# Editing a minibinder against a CarD-like domain

The surface this binder covers is an exposed beta strand, its hydrophobic and aromatic side chains, and the loops around it. It belongs to a bacterial CarD-like/TRCF RNAP-interacting domain-containing protein.

Target sequence: MNFHTGDTVMHWTYGIGQIVNLEERDLSGSRTLYYAVQARDLTVWVPADGNVGSRLRTPTPKSRFKQLLTILSDPSEPLPEDRLERRTRLLELLSDGRVESLCRLIRDLSAYQKLKAKPMNDNDQMVLKQSRNTLLGEWEFVLSISHAEAEHELHHLLASTPLEIHE

Starting minibinder, 66 residues: MIELNLEQAKELVKKAARGGFDIILKKSIEDGKRVYHLITAKGDRRFEAYLSEDLFKIVEKILTGQ

Computed backbone of the complex, before any changes:
Amino acid sequence: MNFHTGDTVMHWTYGIGQIVNLEERDLSGSRTLYYAVQARDLTVWVPADGNVGSRLRTPTPKSRFKQLLTILSDPSEPLPEDRLERRTRLLELLSDGRVESLCRLIRDLSAYQKLKAKPMNDNDQMVLKQSRNTLLGEWEFVLSISHAEAEHELHHLLASTPLEIHE
Amino acid sequence: MIELNLEQAKELVKKAARGGFDIILKKSIEDGKRVYHLITAKGDRRFEAYLSEDLFKIVEKILTGQ
Repeated sequence: MNFHTGDTVMHWTYGIGQIVNLEERDLSGSRTLYYAVQARDLTVWVPADGNVGSRLRTPTPKSRFKQLLTILSDPSEPLPEDRLERRTRLLELLSDGRVESLCRLIRDLSAYQKLKAKPMNDNDQMVLKQSRNTLLGEWEFVLSISHAEAEHELHHLLASTPLEIHE
Repeated sequence: MIELNLEQAKELVKKAARGGFDIILKKSIEDGKRVYHLITAKGDRRFEAYLSEDLFKIVEKILTGQ
């Protein structure tokens, strides 16, 4: 997978950004090629190696993005009660990094938290925050809307999610 | 989280590049004050430290080759 200067990309961890340069750098005693990705409040230098596709992807097309957002209002799926199993499941969804997985993560973790009615543990809180920020950033770009508008829609779609015990 | 000096920041960048880590320069607001971060990450392995504003600009120039 090859990216070029000017391309808009999604970073697995830091969300929407733009390739601002492709640089060969001698940072360690050998020359290494890096993508410089400019996000909202940070710049990420990503090694341009065989694993770049696990860190960067193209944004989801507008019509597909709108279609996938309906997942947020689908009935939630249960998450493991065991903390390690839940962490594994959440990290799998987060590492996938596609809109479908992020929507499932946000939907299911939000529902899980409402059912527990207690403070969210540190890992769940971190994962929810990261997945929300990533989804909202892509949302703002793909649909050309403000952060406030994207946050409002996210809240609306989640509030429309029915609580399902059996279905 | 610690604040790095120049030699520590250069060493971190060098080690991160050698290890194939993402290298991140980030600005944020903490307690109403602008703060500057150098972050290195690869999978679950992550390190984050503060930089002074002046050091942030120096590290940025190192990473951009300027």

None of these binders has been made or tested, so all structures and binding effects are predictions.

The binder's second strand pairs with the target's, joining the backbones of binder I23, L25 and K27 to target W45, T43 and D41. Its first helix rests against target L27 and S28, and its second reaches target R25 and W45. Each mutant edits the best design so far, initially the starting binder.

1. What happens with T64->H and G65->Y, at the end of the second helix, where T64 grazes target E23, R25 and W45, and G65 grazes R25? Prediction: binding is reduced, and both edits are dropped. H64 lies against target W45, while Y65 finds no steady partner. The extra bulk or the loss of a flexible glycine may be responsible.

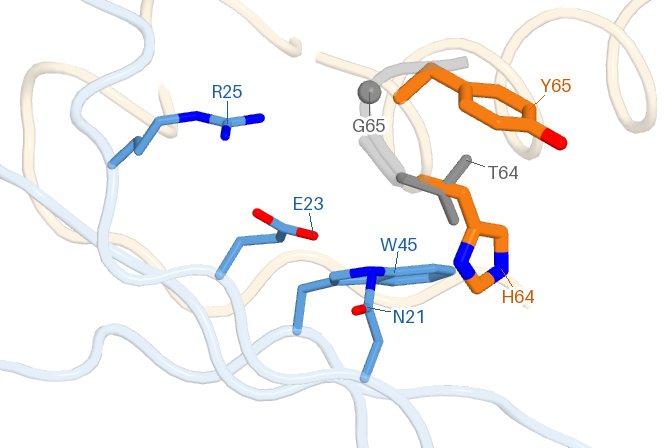
T64->H and G65->Y near target N21, E23, R25 and W45, with old side chains gray, new ones orange and target residues blue. These views use one predicted model apiece and draw its polar contacts as dashes; the discussion ignores those that don't recur across predictions.

2. What does A41->Q do in the third strand, where alanine makes no lasting target contact? Prediction: binding is improved, and the edit is carried forward. Q41 hydrogen-bonds to target Y14, probably because its longer, polar side chain spans a gap that alanine cannot.

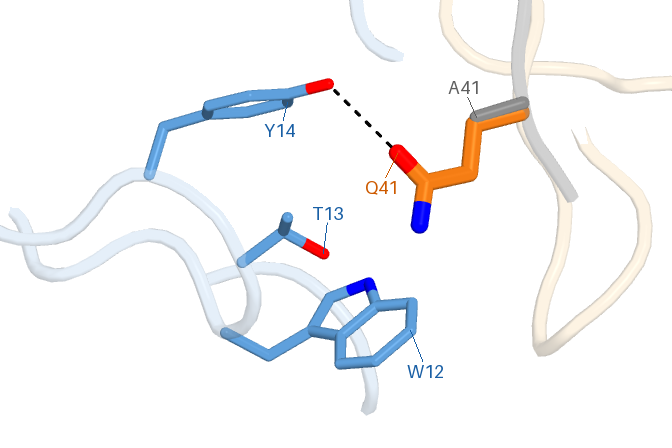
A41->Q beside target W12, T13 and Y14.

3. How about K26->R, on the second strand against target L42, with G43->D, in a loop brushing target W12? Prediction: binding is essentially unchanged, so neither stays. R26 adds contact with target D41, and D43 still only brushes W12. Elsewhere, a hydrogen bond to target W12 appears while those to Y14 and R25 vanish, so gains and losses may cancel.

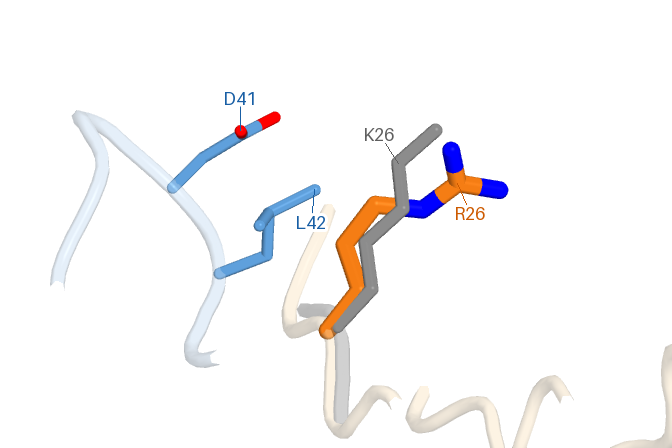
K26->R beside target D41 and L42.

4. What follows from V13->K and K26->Q, where first-helix V13 touches target L27 and K26 touches target L42? Prediction: the pair greatly impairs binding and is discarded. The binder cannot be placed reliably, so its new contacts are unknown. A charge facing hydrophobic L27 is a plausible cause, but the edits are not separated.

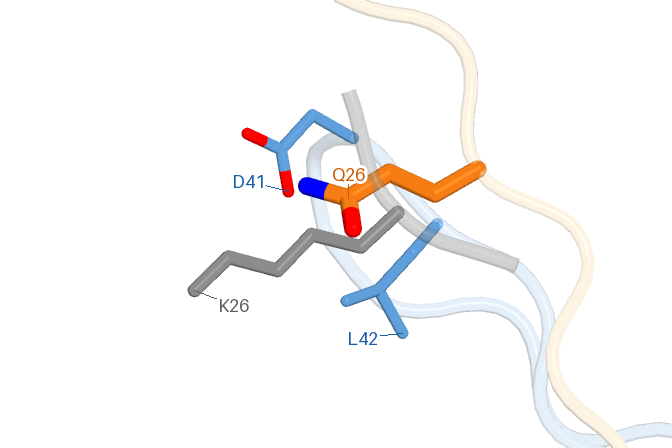
K26->Q with target D41 and L42.

5. Does T64->S matter, given that T64 now hydrogen-bonds to target R25 through its backbone? Prediction: binding is about the same, and threonine stays. Serine keeps that bond, which presumably has no need for threonine's methyl group.

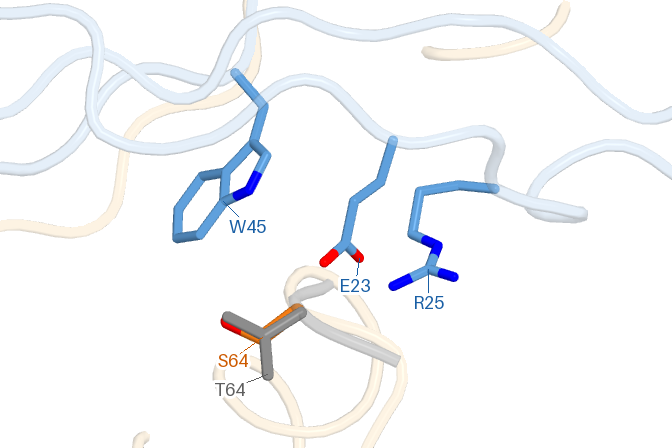
T64->S near target E23, R25 and W45.

6. What about K27->R, where the binder's backbone pairs with target D41? Prediction: binding is unchanged, and the edit is not kept. Arginine preserves both the backbone bond and the positive charge, which likely makes the two residues near equivalents.

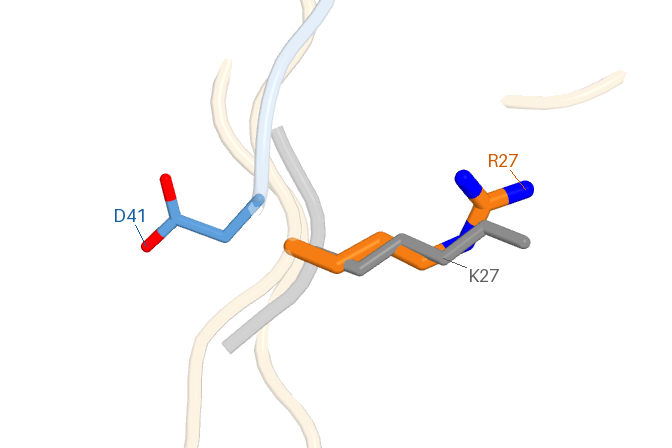
K27->R beside target D41.

7. Second-strand D22 hydrogen-bonds to target H11, touches V44 and V46, and forms a salt bridge with R55, so what does D22->Y do? Prediction: binding is sharply reduced, and aspartate stays. Tyrosine keeps the H11 bond and adds contact with target Y14 and P47. However, the salt bridge goes, as do backbone bonds from binder G20 and L63 to target R55 and R25. Extra packing apparently cannot replace these polar links.

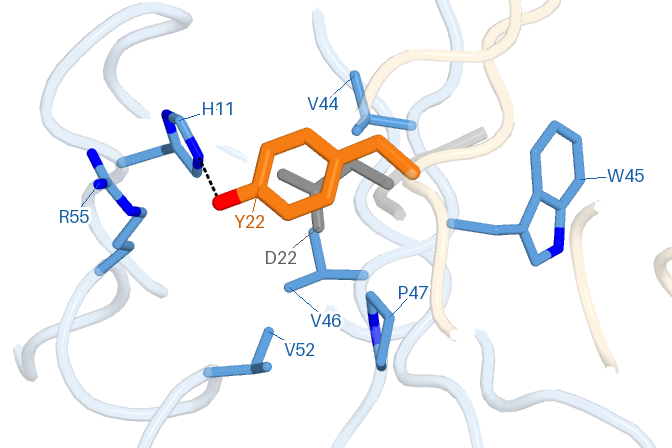
D22->Y among target H11, V44, V46, P47 and R55.

8. What comes of combining A17->S, on the first helix against target L27, with K27->Y, whose position pairs with target D41? Prediction: the combination impairs binding and is set aside. S17 still touches L27 and gains a hydrogen bond to target Y34, but Y27 loses the backbone bond to D41. Fraying of the strand pairing may outweigh the gain.

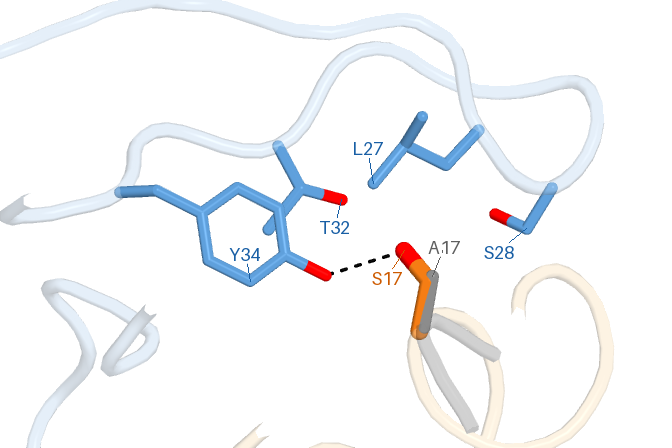
A17->S near target L27, S28, T32 and Y34.

9. How do F21->Y and I24->N fare, when loop residue F21 skims target Y34, W45 and P47, and I24 nestles among target Y14, L42 and V44? Prediction: binding is greatly reduced, and neither is retained. No dependable bound arrangement emerges. Polar asparagine probably suits that hydrophobic patch poorly, although Y21 could contribute.

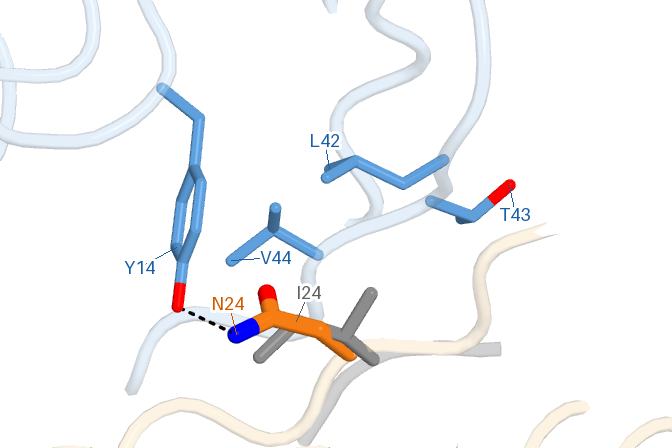
I24->N with target Y14, L42, T43 and V44.

10. What does K26->R do alone, where lysine leans on target L42? Prediction: binding is unchanged, so lysine remains. Arginine leans on L42 too, suggesting that either residue's hydrocarbon stem will serve.

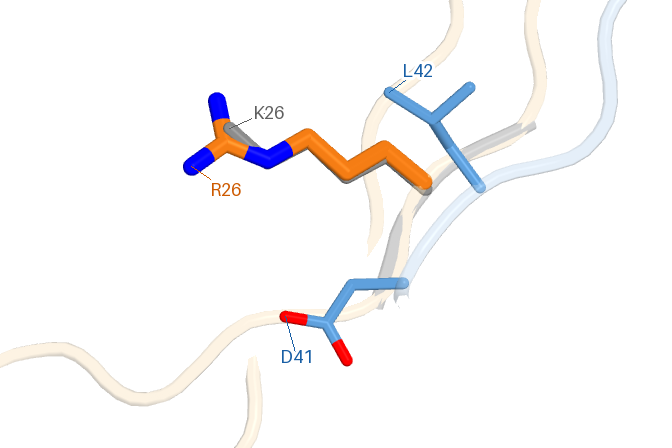
K26->R next to target D41 and L42.

11. What if V13->I, facing target L27, accompanies K27->R, at the backbone bond to target D41? Prediction: the pair improves binding, giving a new best design so far. Both contacts persist, and binder R18 gains packing against target S28. Since K27->R alone makes little difference, the likelier source is isoleucine, whose extra carbon may fit L27 more snugly.

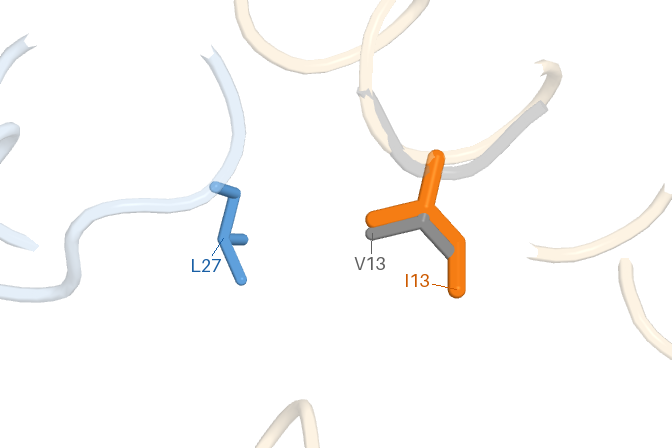
V13->I beside target L27.

12. With I13 against target L27 and K26 against target L42, what do I13->S and K26->R bring? Prediction: binding is strongly reduced, and both are rejected. S13 has no stable contact, binder K14 leaves target S28, and R26 touches target D41 and L42. K26->R is neutral in mutant 10, which points to lost hydrophobic packing at position 13.

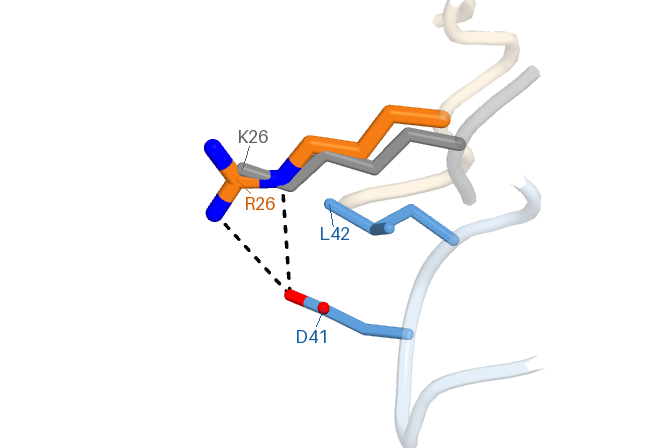
K26->R alongside target D41 and L42.

13. What about I23->V and Q41->Y, where I23 pairs with the backbone of target W45 and Q41 now hydrogen-bonds to target T13 and Y14? Prediction: together they severely impair binding, so neither is adopted. V23 keeps its backbone bond. Y41 touches target H11 and bonds to T13 but not Y14, and binder T64 loses its bond to target R25. The ring may fit this loop poorly, though the smaller valine could also matter.

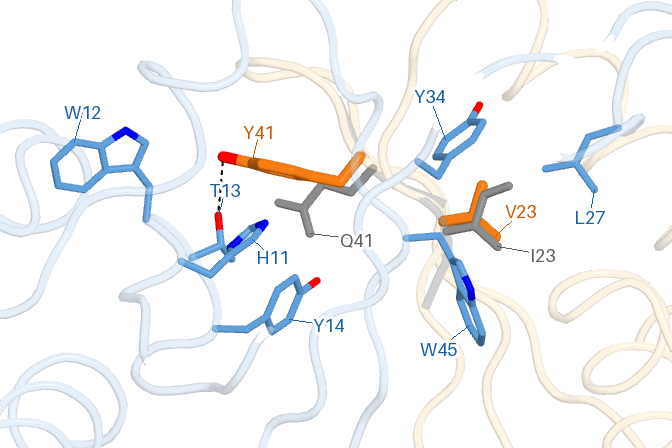
Q41->Y and I23->V with target H11, T13, Y14, L27, Y34 and W45.

14. Does I24->L make a difference where isoleucine meets target Y14, L42 and V44? Prediction: binding is reduced, and isoleucine stays. Leucine touches the same residues, but binder Q41 loses its bond to target T13. Different branching may shift how the strand sits.

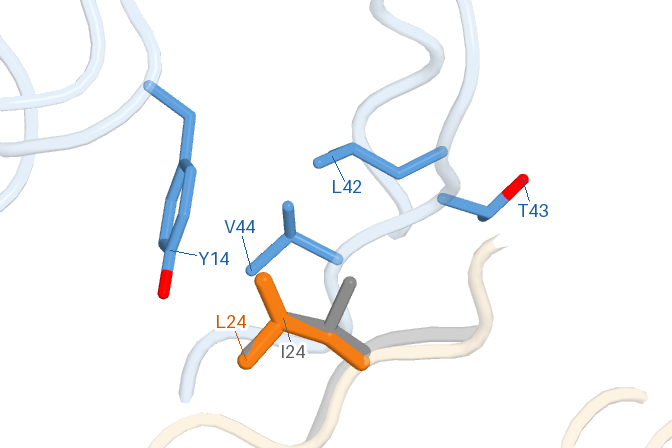
I24->L among target Y14, L42, T43 and V44.

15. What results from D44->F, at a loop position with no regular target contact, plus T64->S, at the backbone bond to target R25? Prediction: binding is effectively unchanged, and both are left behind. S64 keeps the bond, and F44 settles against target W12, L91 and L94. The contacts do not explain why this brings no benefit.

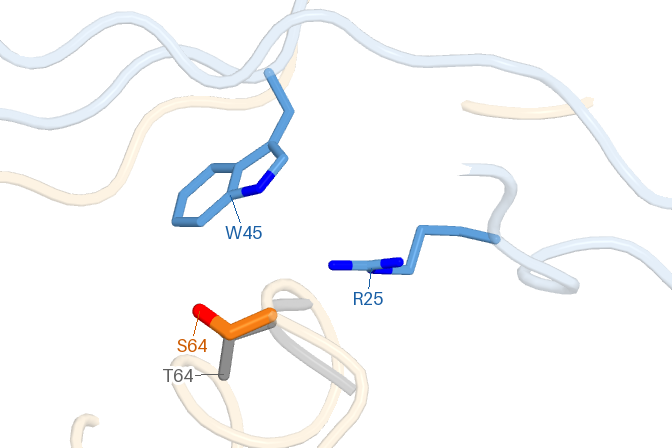
T64->S beside target R25 and W45.

16. With I13 and R27 in place, what does K26->R do at the contact with target L42? Prediction: binding is again unchanged, and lysine is retained. Arginine also reaches target D41, but that contact may be too exposed to water to add much.

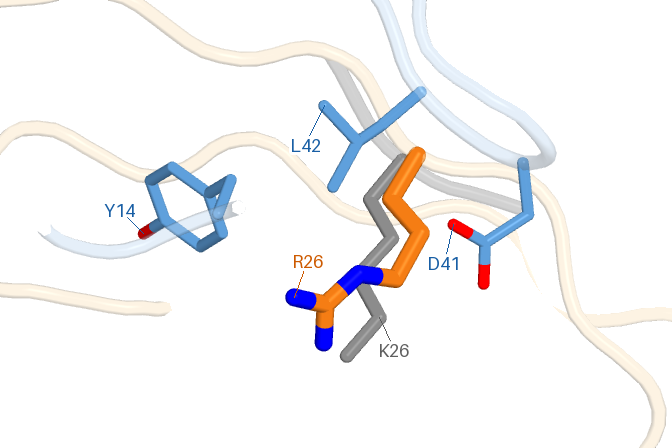
K26->R near target Y14, D41 and L42.

17. How does E60->F play out on the second helix, where glutamate has no consistent target partner? Prediction: binding stays about level, and the edit is not taken up. F60 rests on target W45, a gain perhaps offset by losing a helix-friendly surface glutamate.

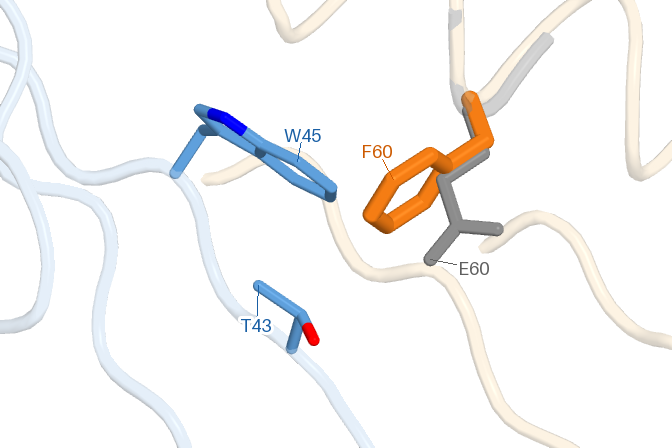
E60->F beside target T43 and W45.

The best design overall is mutant 11, carrying A41->Q, V13->I and K27->R. Its predicted binding is greatly improved over the start, and its interface is modelled with confidence.

Final sequence: MIELNLEQAKELIKKAARGGFDIILKRSIEDGKRVYHLITQKGDRRFEAYLSEDLFKIVEKILTGQ

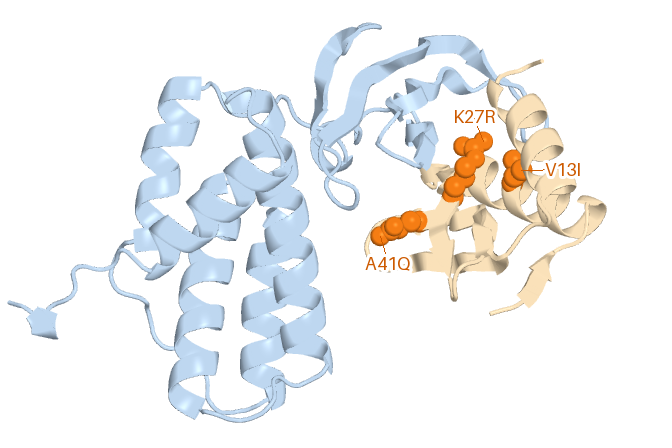
The final complex, with the target pale blue, the binder pale orange and the side chains changed from the start as orange spheres.

So what does this target want? The predictions favor a binder strand paired with the target's through the backbones of positions 23, 25 and 27, supported by well-fitted hydrophobic side chains. Isoleucine is the best of the residues tried both at 24, against target Y14, L42 and V44, and at 13, against target L27. The favored polar partners are aspartate at 22, for target H11 and R55, and glutamine at 41, for target T13 and Y14. Lysine and arginine serve about equally at binder positions 26 and 27.

The predictions argue against trading the salt bridge at binder position 22 for aromatic bulk, and against even leucine at 24. Polar or charged residues at 13, asparagine at 24 and tyrosine at 27 or 41 also look unfavorable, though that evidence comes from paired edits. Phenylalanines at 44 and 60 touch more of the target without improving predicted binding, so fit at the main contacts appears to matter more than added surface.